# Editing a nanobody against an Oceanithermus antitoxin protein

The target was the antitoxin Xre-like helix-turn-helix domain-containing protein from Oceanithermus.

Target sequence: MPLAHTGVFGPAPILPLRNRKKDYDARAIAEVLGIPLSTLAPILGVDSSTLSRNSATPKIRKRAAELERILRMLEELYGDLDYAVAWLKTPSTRWSEEGSLSAIELMAKEPWGMKLVYQTVANLYRGEPET

Starting nanobody, numbered sequentially along the chain: EVQLVESGGGLVQAGGSLRLSCAASGFTSSKDVRTWYRQAPGKEREWVAAILGSGTTVYADSVKGRFTISRDNSKNTVYLQMNSLKPEDTAVYYCNVFLPNPSGRWVSYWGQGTQVTVSS

All structures, and all verdicts on whether an edit strengthened, weakened or preserved binding, were computed rather than measured.

## Step 1: T35Q

T35Q, in CDR1, was expected to hurt badly, so the starting design remained the reference. Thr35 had made a hydrogen bond to Trp112, on a target helix, whereas the glutamine variant could not be placed reliably on the target. Glutamine can form hydrogen bonds too, so the likelier problem was its length in a tight space beside the indole ring.

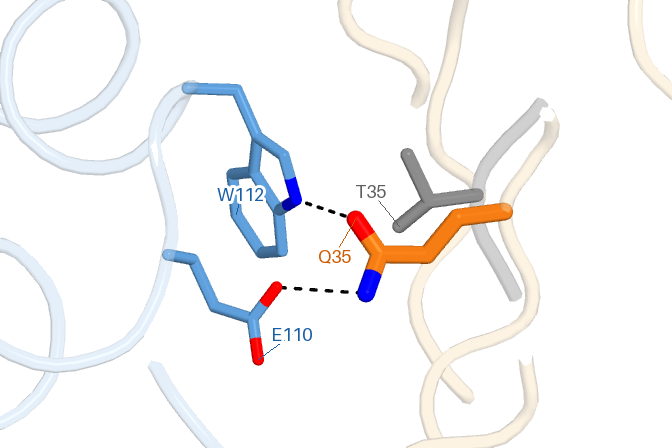
T35Q beside target Glu110 and Trp112, with the old side chain gray, the new one orange and target residues blue. The close-ups each come from a single predicted structure, whose polar contacts are dashed; the text follows the consensus of the predictions, so the two can differ.

## Step 2: L52R

With L52R in CDR2, the modelled interaction got weaker, and the edit was dropped. Leu52 had rested against a hydrophobic patch formed by target Trp95, Trp112 and Leu116. The variant gave no trustworthy binding arrangement, plausibly because arginine would have to shed water to bring its charge onto that greasy surface.

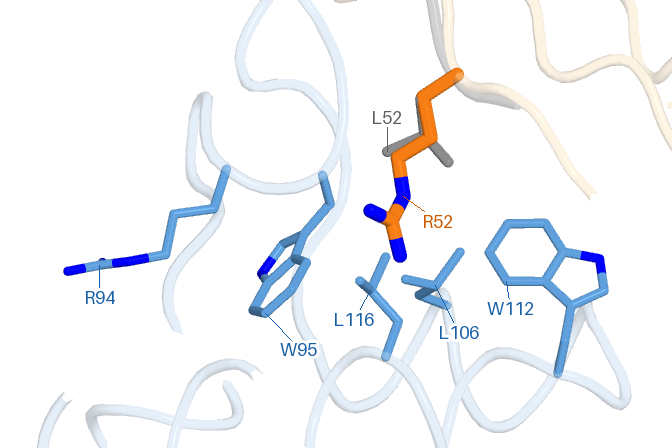
L52R laid onto the earlier design's pose, near target Arg94, Trp95, Trp112 and Leu116.

## Step 3: L52M + P100N

L52M + P100N was computed to be about neutral, and the reference stayed as it was. Met52, flexible and nonpolar, kept leucine's contacts with target Trp95, Trp112 and Leu116. In CDR3, Pro100 had only grazed target Glu98, while Asn100 formed a hydrogen bond to target Ser100. Such a bond may gain little where water can serve equally well.

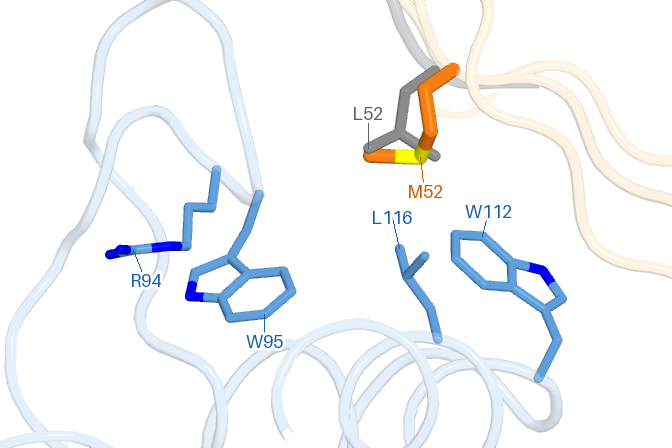
L52M with target Arg94, Trp95, Trp112 and Leu116.

## Step 4: L52M + G53L

The L52M + G53L variant was expected to be a much weaker binder and was set aside. In the reference, Leu52 lay on the hydrophobic patch and Gly53 just brushed target Glu97; the variant had no dependable placement. Since methionine had been tolerated in step 3, suspicion fell on Leu53. CDR2 may have needed glycine's small size or backbone freedom there, although G53L was not tested alone.

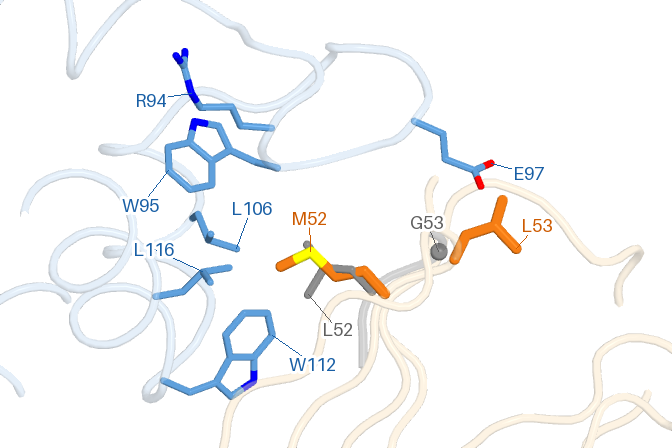
L52M + G53L laid onto the earlier design's pose, near target Trp95, Glu97, Trp112 and Leu116.

## Step 5: P100K

P100K was computed to be favorable and gave a new reference. Pro100 had made glancing contact with target Glu98, and Lys100 only skimmed target Glu98 and Ser100, so direct contacts explained little. A positive charge near this acidic target loop may have helped, as might releasing CDR3 from proline's constraint, though Asn100 had brought no gain alongside Met52.

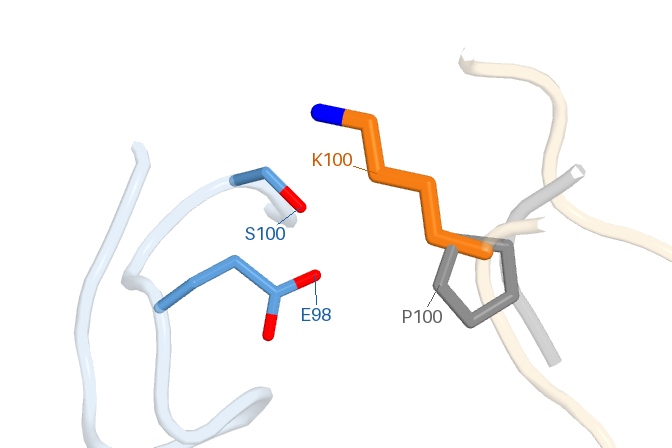
P100K with target Glu98 and Ser100.

## Step 6: F98L

The modelled interaction got stronger with F98L, which was carried forward. In CDR3, Leu98 leaned against target Lys109 and Glu110 just as phenylalanine had, and the binder's Trp106 gained a contact with target Lys109. The smaller hydrophobic side chain perhaps let the surrounding loop settle closer.

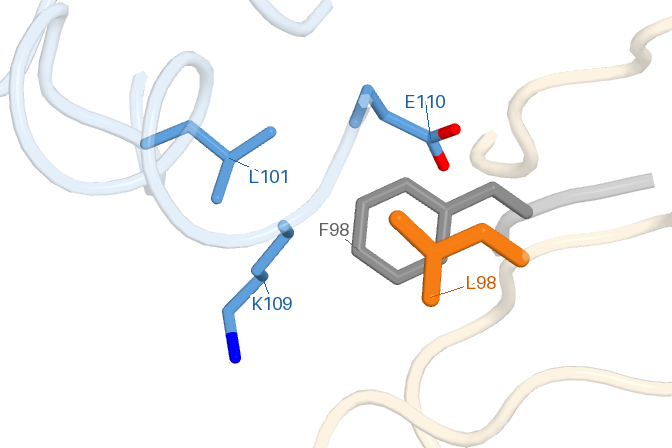
F98L with target Leu101, Lys109 and Glu110.

## Step 7: V33I

V33I, in CDR1, was expected to help and joined the reference. Both valine and isoleucine lay against target Trp112, so no new partner accounted for the gain. Isoleucine keeps valine's branched shape and adds a carbon, which probably filled the space beside the ring more completely.

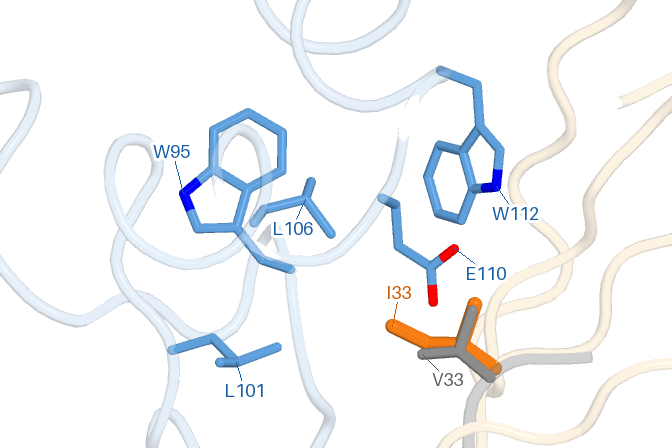
V33I among target Trp95, Leu101, Leu106 and Trp112.

## Step 8: T35V + S108H

T35V + S108H was expected to give a stronger binder, and both edits were kept. Val35, nearly the same size as threonine, replaced the hydrogen bond to target Trp112 with nonpolar contact. In CDR3, Ser108 had lacked a consistent partner, whereas His108 reached target Glu110 and hydrogen-bonded to it.

The surroundings shifted too. Binder Lys31 picked up target Thr93 and Ser96, and binder Ile33 reached target Trp95. Meanwhile binder Tyr37 lost target Pro111, and binder Leu52 and Val58 came off target Trp112. Either edit, or both, could have supplied the gain.

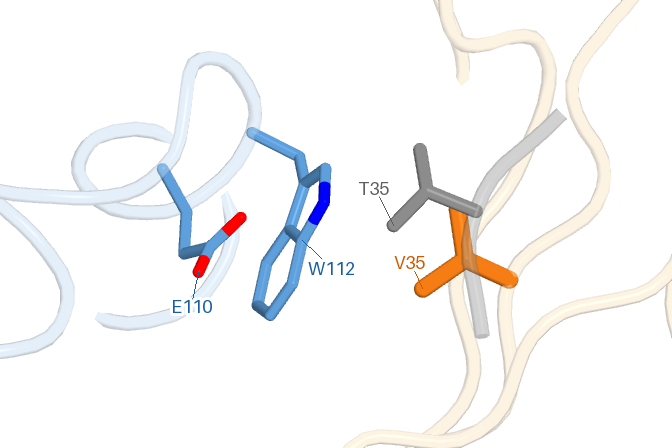
T35V with target Glu110 and Trp112.

## Step 9: S54D + G55N + L99K + W106I

Together, S54D + G55N + L99K + W106I were computed to be favorable, and all entered the reference. In CDR2, position 54 stayed peripheral, exchanging a faint contact with target Thr131 for faint ones with target Arg94 and Glu130. Asn55 met target Thr131, where glycine had had no lasting contact.

In CDR3, the previously unengaged position 99 now formed a salt bridge to target Glu98. Trp106 had covered target Ser96, Ser100 and Leu101, with a hydrogen bond to that Ser100; the smaller Ile106 sat against target Leu101 and Lys109. In CDR1, Ser29 and Asp32 gained hydrogen bonds to target Glu97, while Lys31 left target Thr93 and Ser96. The salt bridge suited the acidic loop, but its contribution could not be separated from the rest.

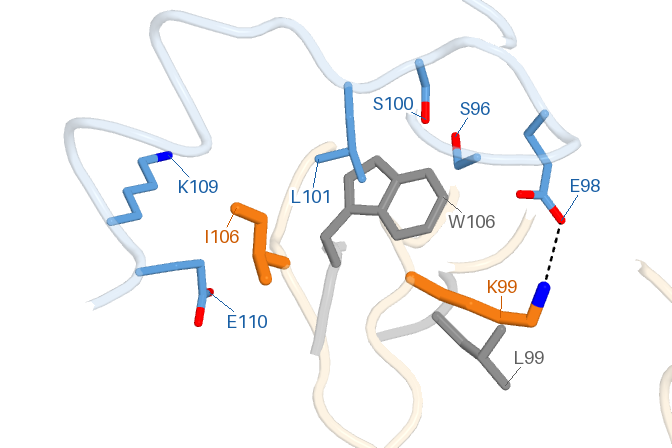
W106I + L99K with target Ser96, Glu98, Ser100, Leu101 and Lys109.

## Step 10: I106E

I106E left the modelled interaction about as strong as before and was not adopted. Glu106 kept target Leu101, gave up target Lys109 and hydrogen-bonded to target Ser100, but its charge came close to that of target Glu98. Among other shifts, binder Lys100 lost a hydrogen bond to the target's Ser100 backbone and moved against its Glu98. Gains and costs apparently cancelled.

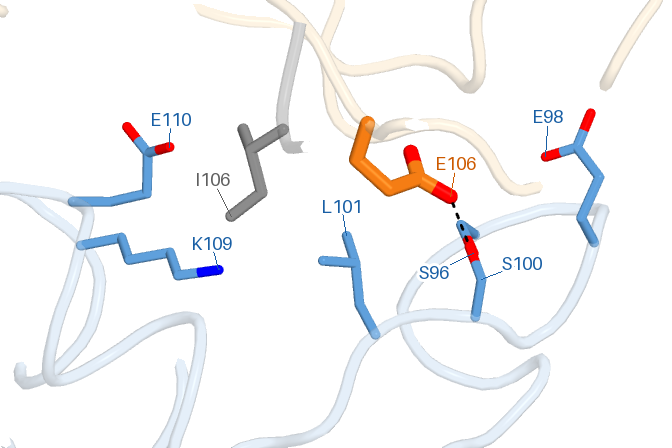
I106E with target Glu98, Ser100, Leu101 and Lys109.

## Step 11: I33S

I33S was computed to be unfavorable, so isoleucine stayed. By now Ile33 nestled among target Trp95, Leu106, Trp112 and Leu116. Serine retained only the packing against Trp112, though it added hydrogen bonds to the target's Trp95 backbone. Bonding to target Glu97 also passed from binder Ser29 to the backbone of binder Ser30 and Lys31. The new polar contacts seemingly could not repay the loss of hydrophobic burial.

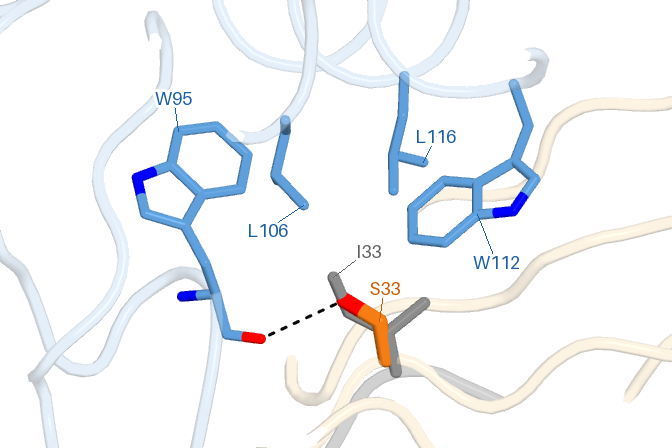
I33S among target Trp95, Leu106, Trp112 and Leu116.

## Step 12: L52V + D54G + I106L + H108M

L52V + D54G + I106L + H108M was expected to hurt, and none of the edits was kept. Val52 held target Trp95 and Leu116 but fell short of target Thr120, which leucine had reached. Met108 lay against target Glu110 without histidine's hydrogen bond, and binder Leu98 lost that glutamate. Position 54 remained marginal, and Leu106 had the same partners as isoleucine. The shorter side chain at 52 and the missing bond at 108 were plausible causes, but neither was isolated.

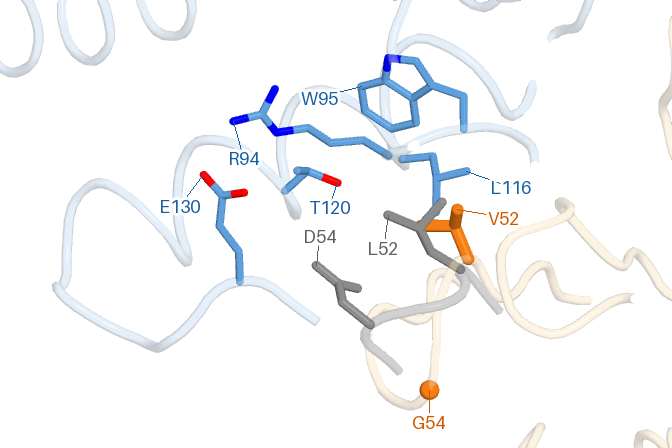
L52V + D54G with target Arg94, Trp95, Leu116, Thr120 and Glu130.

## Step 13: S29T

S29T was expected to make little difference, and the reference kept serine. Ser29 had hydrogen-bonded to target Glu97, which Thr29 scarcely reached. Its CDR1 neighbors Ser30 and Lys31 formed hydrogen bonds to that glutamate instead, suggesting that the loop had alternative, similarly useful ways to hold it.

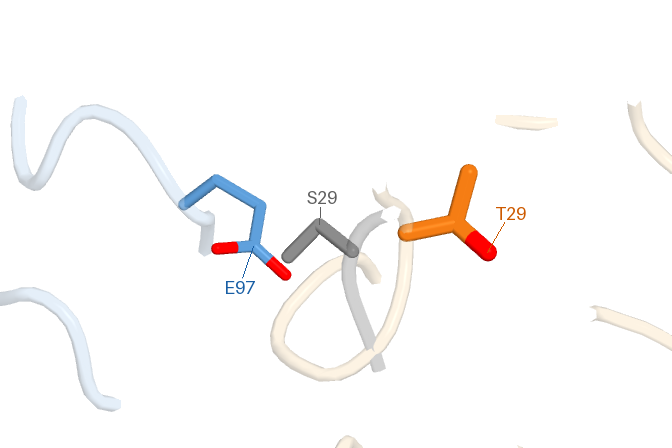
S29T beside target Glu97.

## Step 14: T56K + Y59L

With T56K + Y59L in CDR2, the modelled interaction got much weaker, and the pair was discarded. Thr56 had sat against Gln119 and hydrogen-bonded to Asn123, both on a target helix. Lys56 made only fleeting contact with target Asn123, Glu128 and Thr131, and binder Leu52 lost target Thr120. Tyr59 had hardly met target Lys115, while Leu59 bonded to it through its own backbone.

A long lysine was probably a poor substitute for threonine's close fit. Removing the tyrosine might also have disturbed the nanobody's own structure, so the blame remained uncertain.

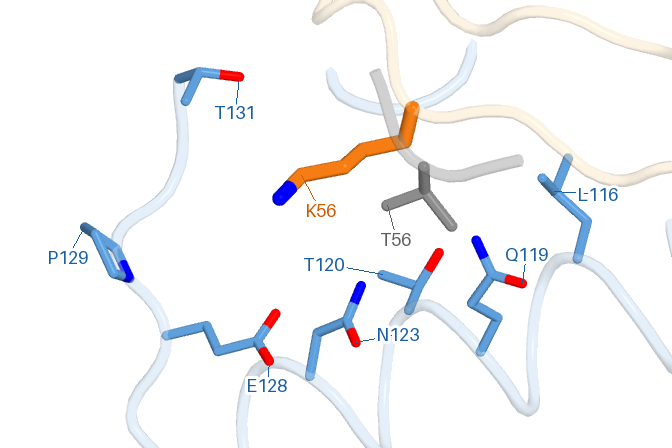
T56K with target Gln119, Thr120, Asn123, Glu128 and Thr131.

## Step 15: N55G

The reversion N55G was computed to be roughly neutral, and Asn55 stayed in the reference. Glycine gave up the contact with Thr131, at the end of the target chain shown. That contact therefore seemed dispensable, and the gain in step 9 more likely came from the other edits.

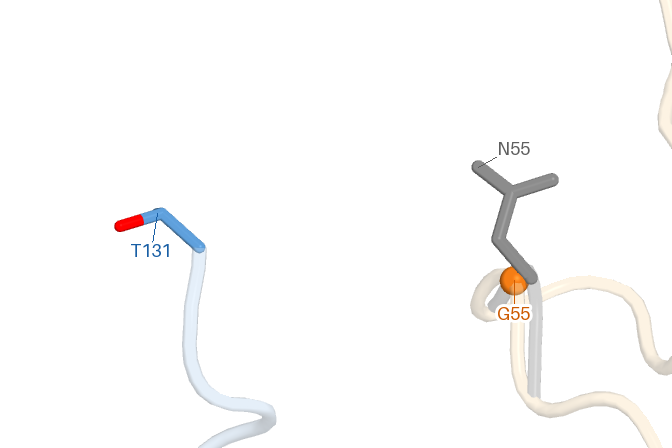
N55G beside target Thr131.

## Step 16: D32G + L52I + N55D + L98I

The D32G + L52I + N55D + L98I variant was expected to bind about as well as the reference and did not replace it. Gly32 lost aspartate's hydrogen bond to the target's Glu97 backbone, but also removed a negative charge near target Glu98. Ile52 kept target Trp95 and Leu116 while trading target Thr120 for Arg94. Asp55 let go of target Thr131, and Ile98 kept target Leu101 and Trp112 but not Glu110. Binder Thr28 took over from Ser29 at target Glu97. With the hydrophobic contacts largely preserved, the polar changes may have balanced out.

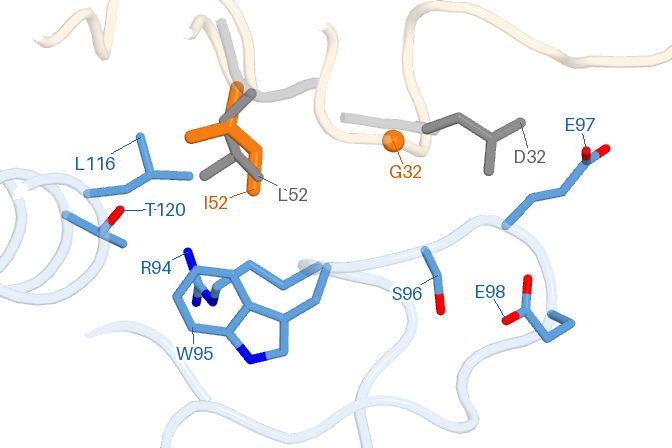
L52I + D32G with target Arg94, Trp95, Glu97, Glu98, Leu116 and Thr120.

## Step 17: I33T + D54R

I33T + D54R was expected to yield a weaker binder and was not retained. Thr33 touched target Trp112 but lost isoleucine's reach to target Trp95, Leu106 and Leu116. Arg54 found no stable partner where aspartate had been marginal, and binder Thr56 lost its hydrogen bond to target Asn123. The resemblance to I33S pointed toward a small polar residue underfilling the hydrophobic site, though arginine may have contributed.

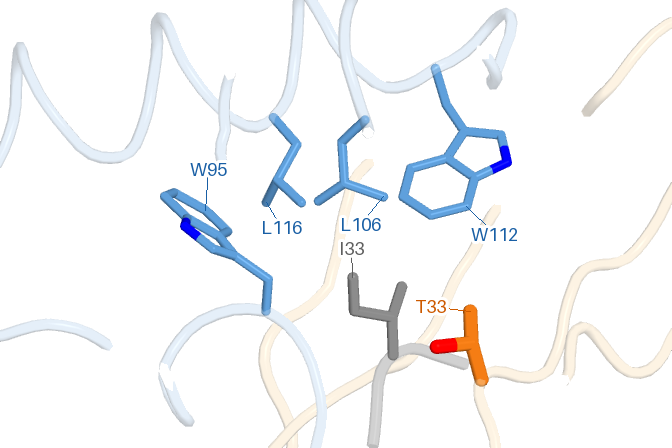
I33T among target Trp95, Leu106, Trp112 and Leu116.

## Step 18: K31H + I106Y

K31H + I106Y left the modelled interaction essentially unchanged, and the reference stood. His31 kept lysine's contact with target Glu97 and added a hydrogen bond to the target's Thr93 backbone. Tyr106 kept target Leu101, left Lys109 and hydrogen-bonded to target Ser96, Glu98 and the Ser100 backbone. However, binder Leu98 lost target Glu110 and Trp112, and binder Leu52 lost target Thr120. The richer bonding along the loop may have come at the expense of packing elsewhere.

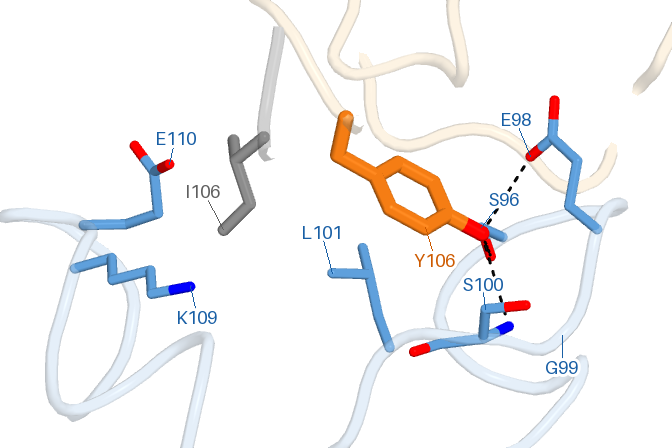
I106Y with target Ser96, Glu98, Ser100, Leu101 and Lys109.

## The final design and what the target wants

The best design was the reference from step 9, carrying V33I + T35V + S54D + G55N + F98L + L99K + P100K + W106I + S108H. It was expected to be a much stronger binder than the start, and its interface was predicted with confidence.

Final sequence: EVQLVESGGGLVQAGGSLRLSCAASGFTSSKDIRVWYRQAPGKEREWVAAILGDNTTVYADSVKGRFTISRDNSKNTVYLQMNSLKPEDTAVYYCNVLKKNPSGRIVHYWGQGTQVTVSS

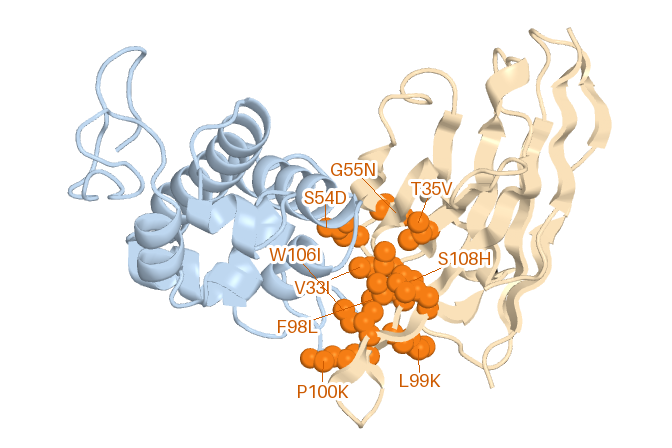
The final complex, with the target pale blue, the binder pale orange and side chains that differ from the start as orange spheres.

The predictions favored a closely fitted hydrophobic center over target Trp95, Trp112 and Leu116. On the binder, that meant isoleucine at 33, a compact residue such as valine at 35, a leucine-sized nonpolar residue at 52, and leucine over phenylalanine at 98. Framework Tyr37 and Trp47 also engaged target Trp112, and binder Val58 and Asp61 met target Lys115, though none of these was varied.

Around that center, the favored design faced target glutamates with basic or hydrogen-bonding CDR3 side chains. Binder Lys99 and Lys100 ended in salt bridges to target Glu98 and Glu105, respectively, and binder His108 bonded to target Glu110; only P100K was tested alone. In CDR2, Thr56 fitted against target Gln119 and Asn123. Binder positions 29, 55 and 106 were more forgiving.

The predictions argued against small polar residues at binder position 33, a long side chain such as glutamine at 35, and arginine at 52. They also disfavored replacing Thr56 and Tyr59 together and, probably, adding bulk at Gly53. Extra hydrogen bonds to the target's loop brought no predicted benefit when central packing was lost along the way.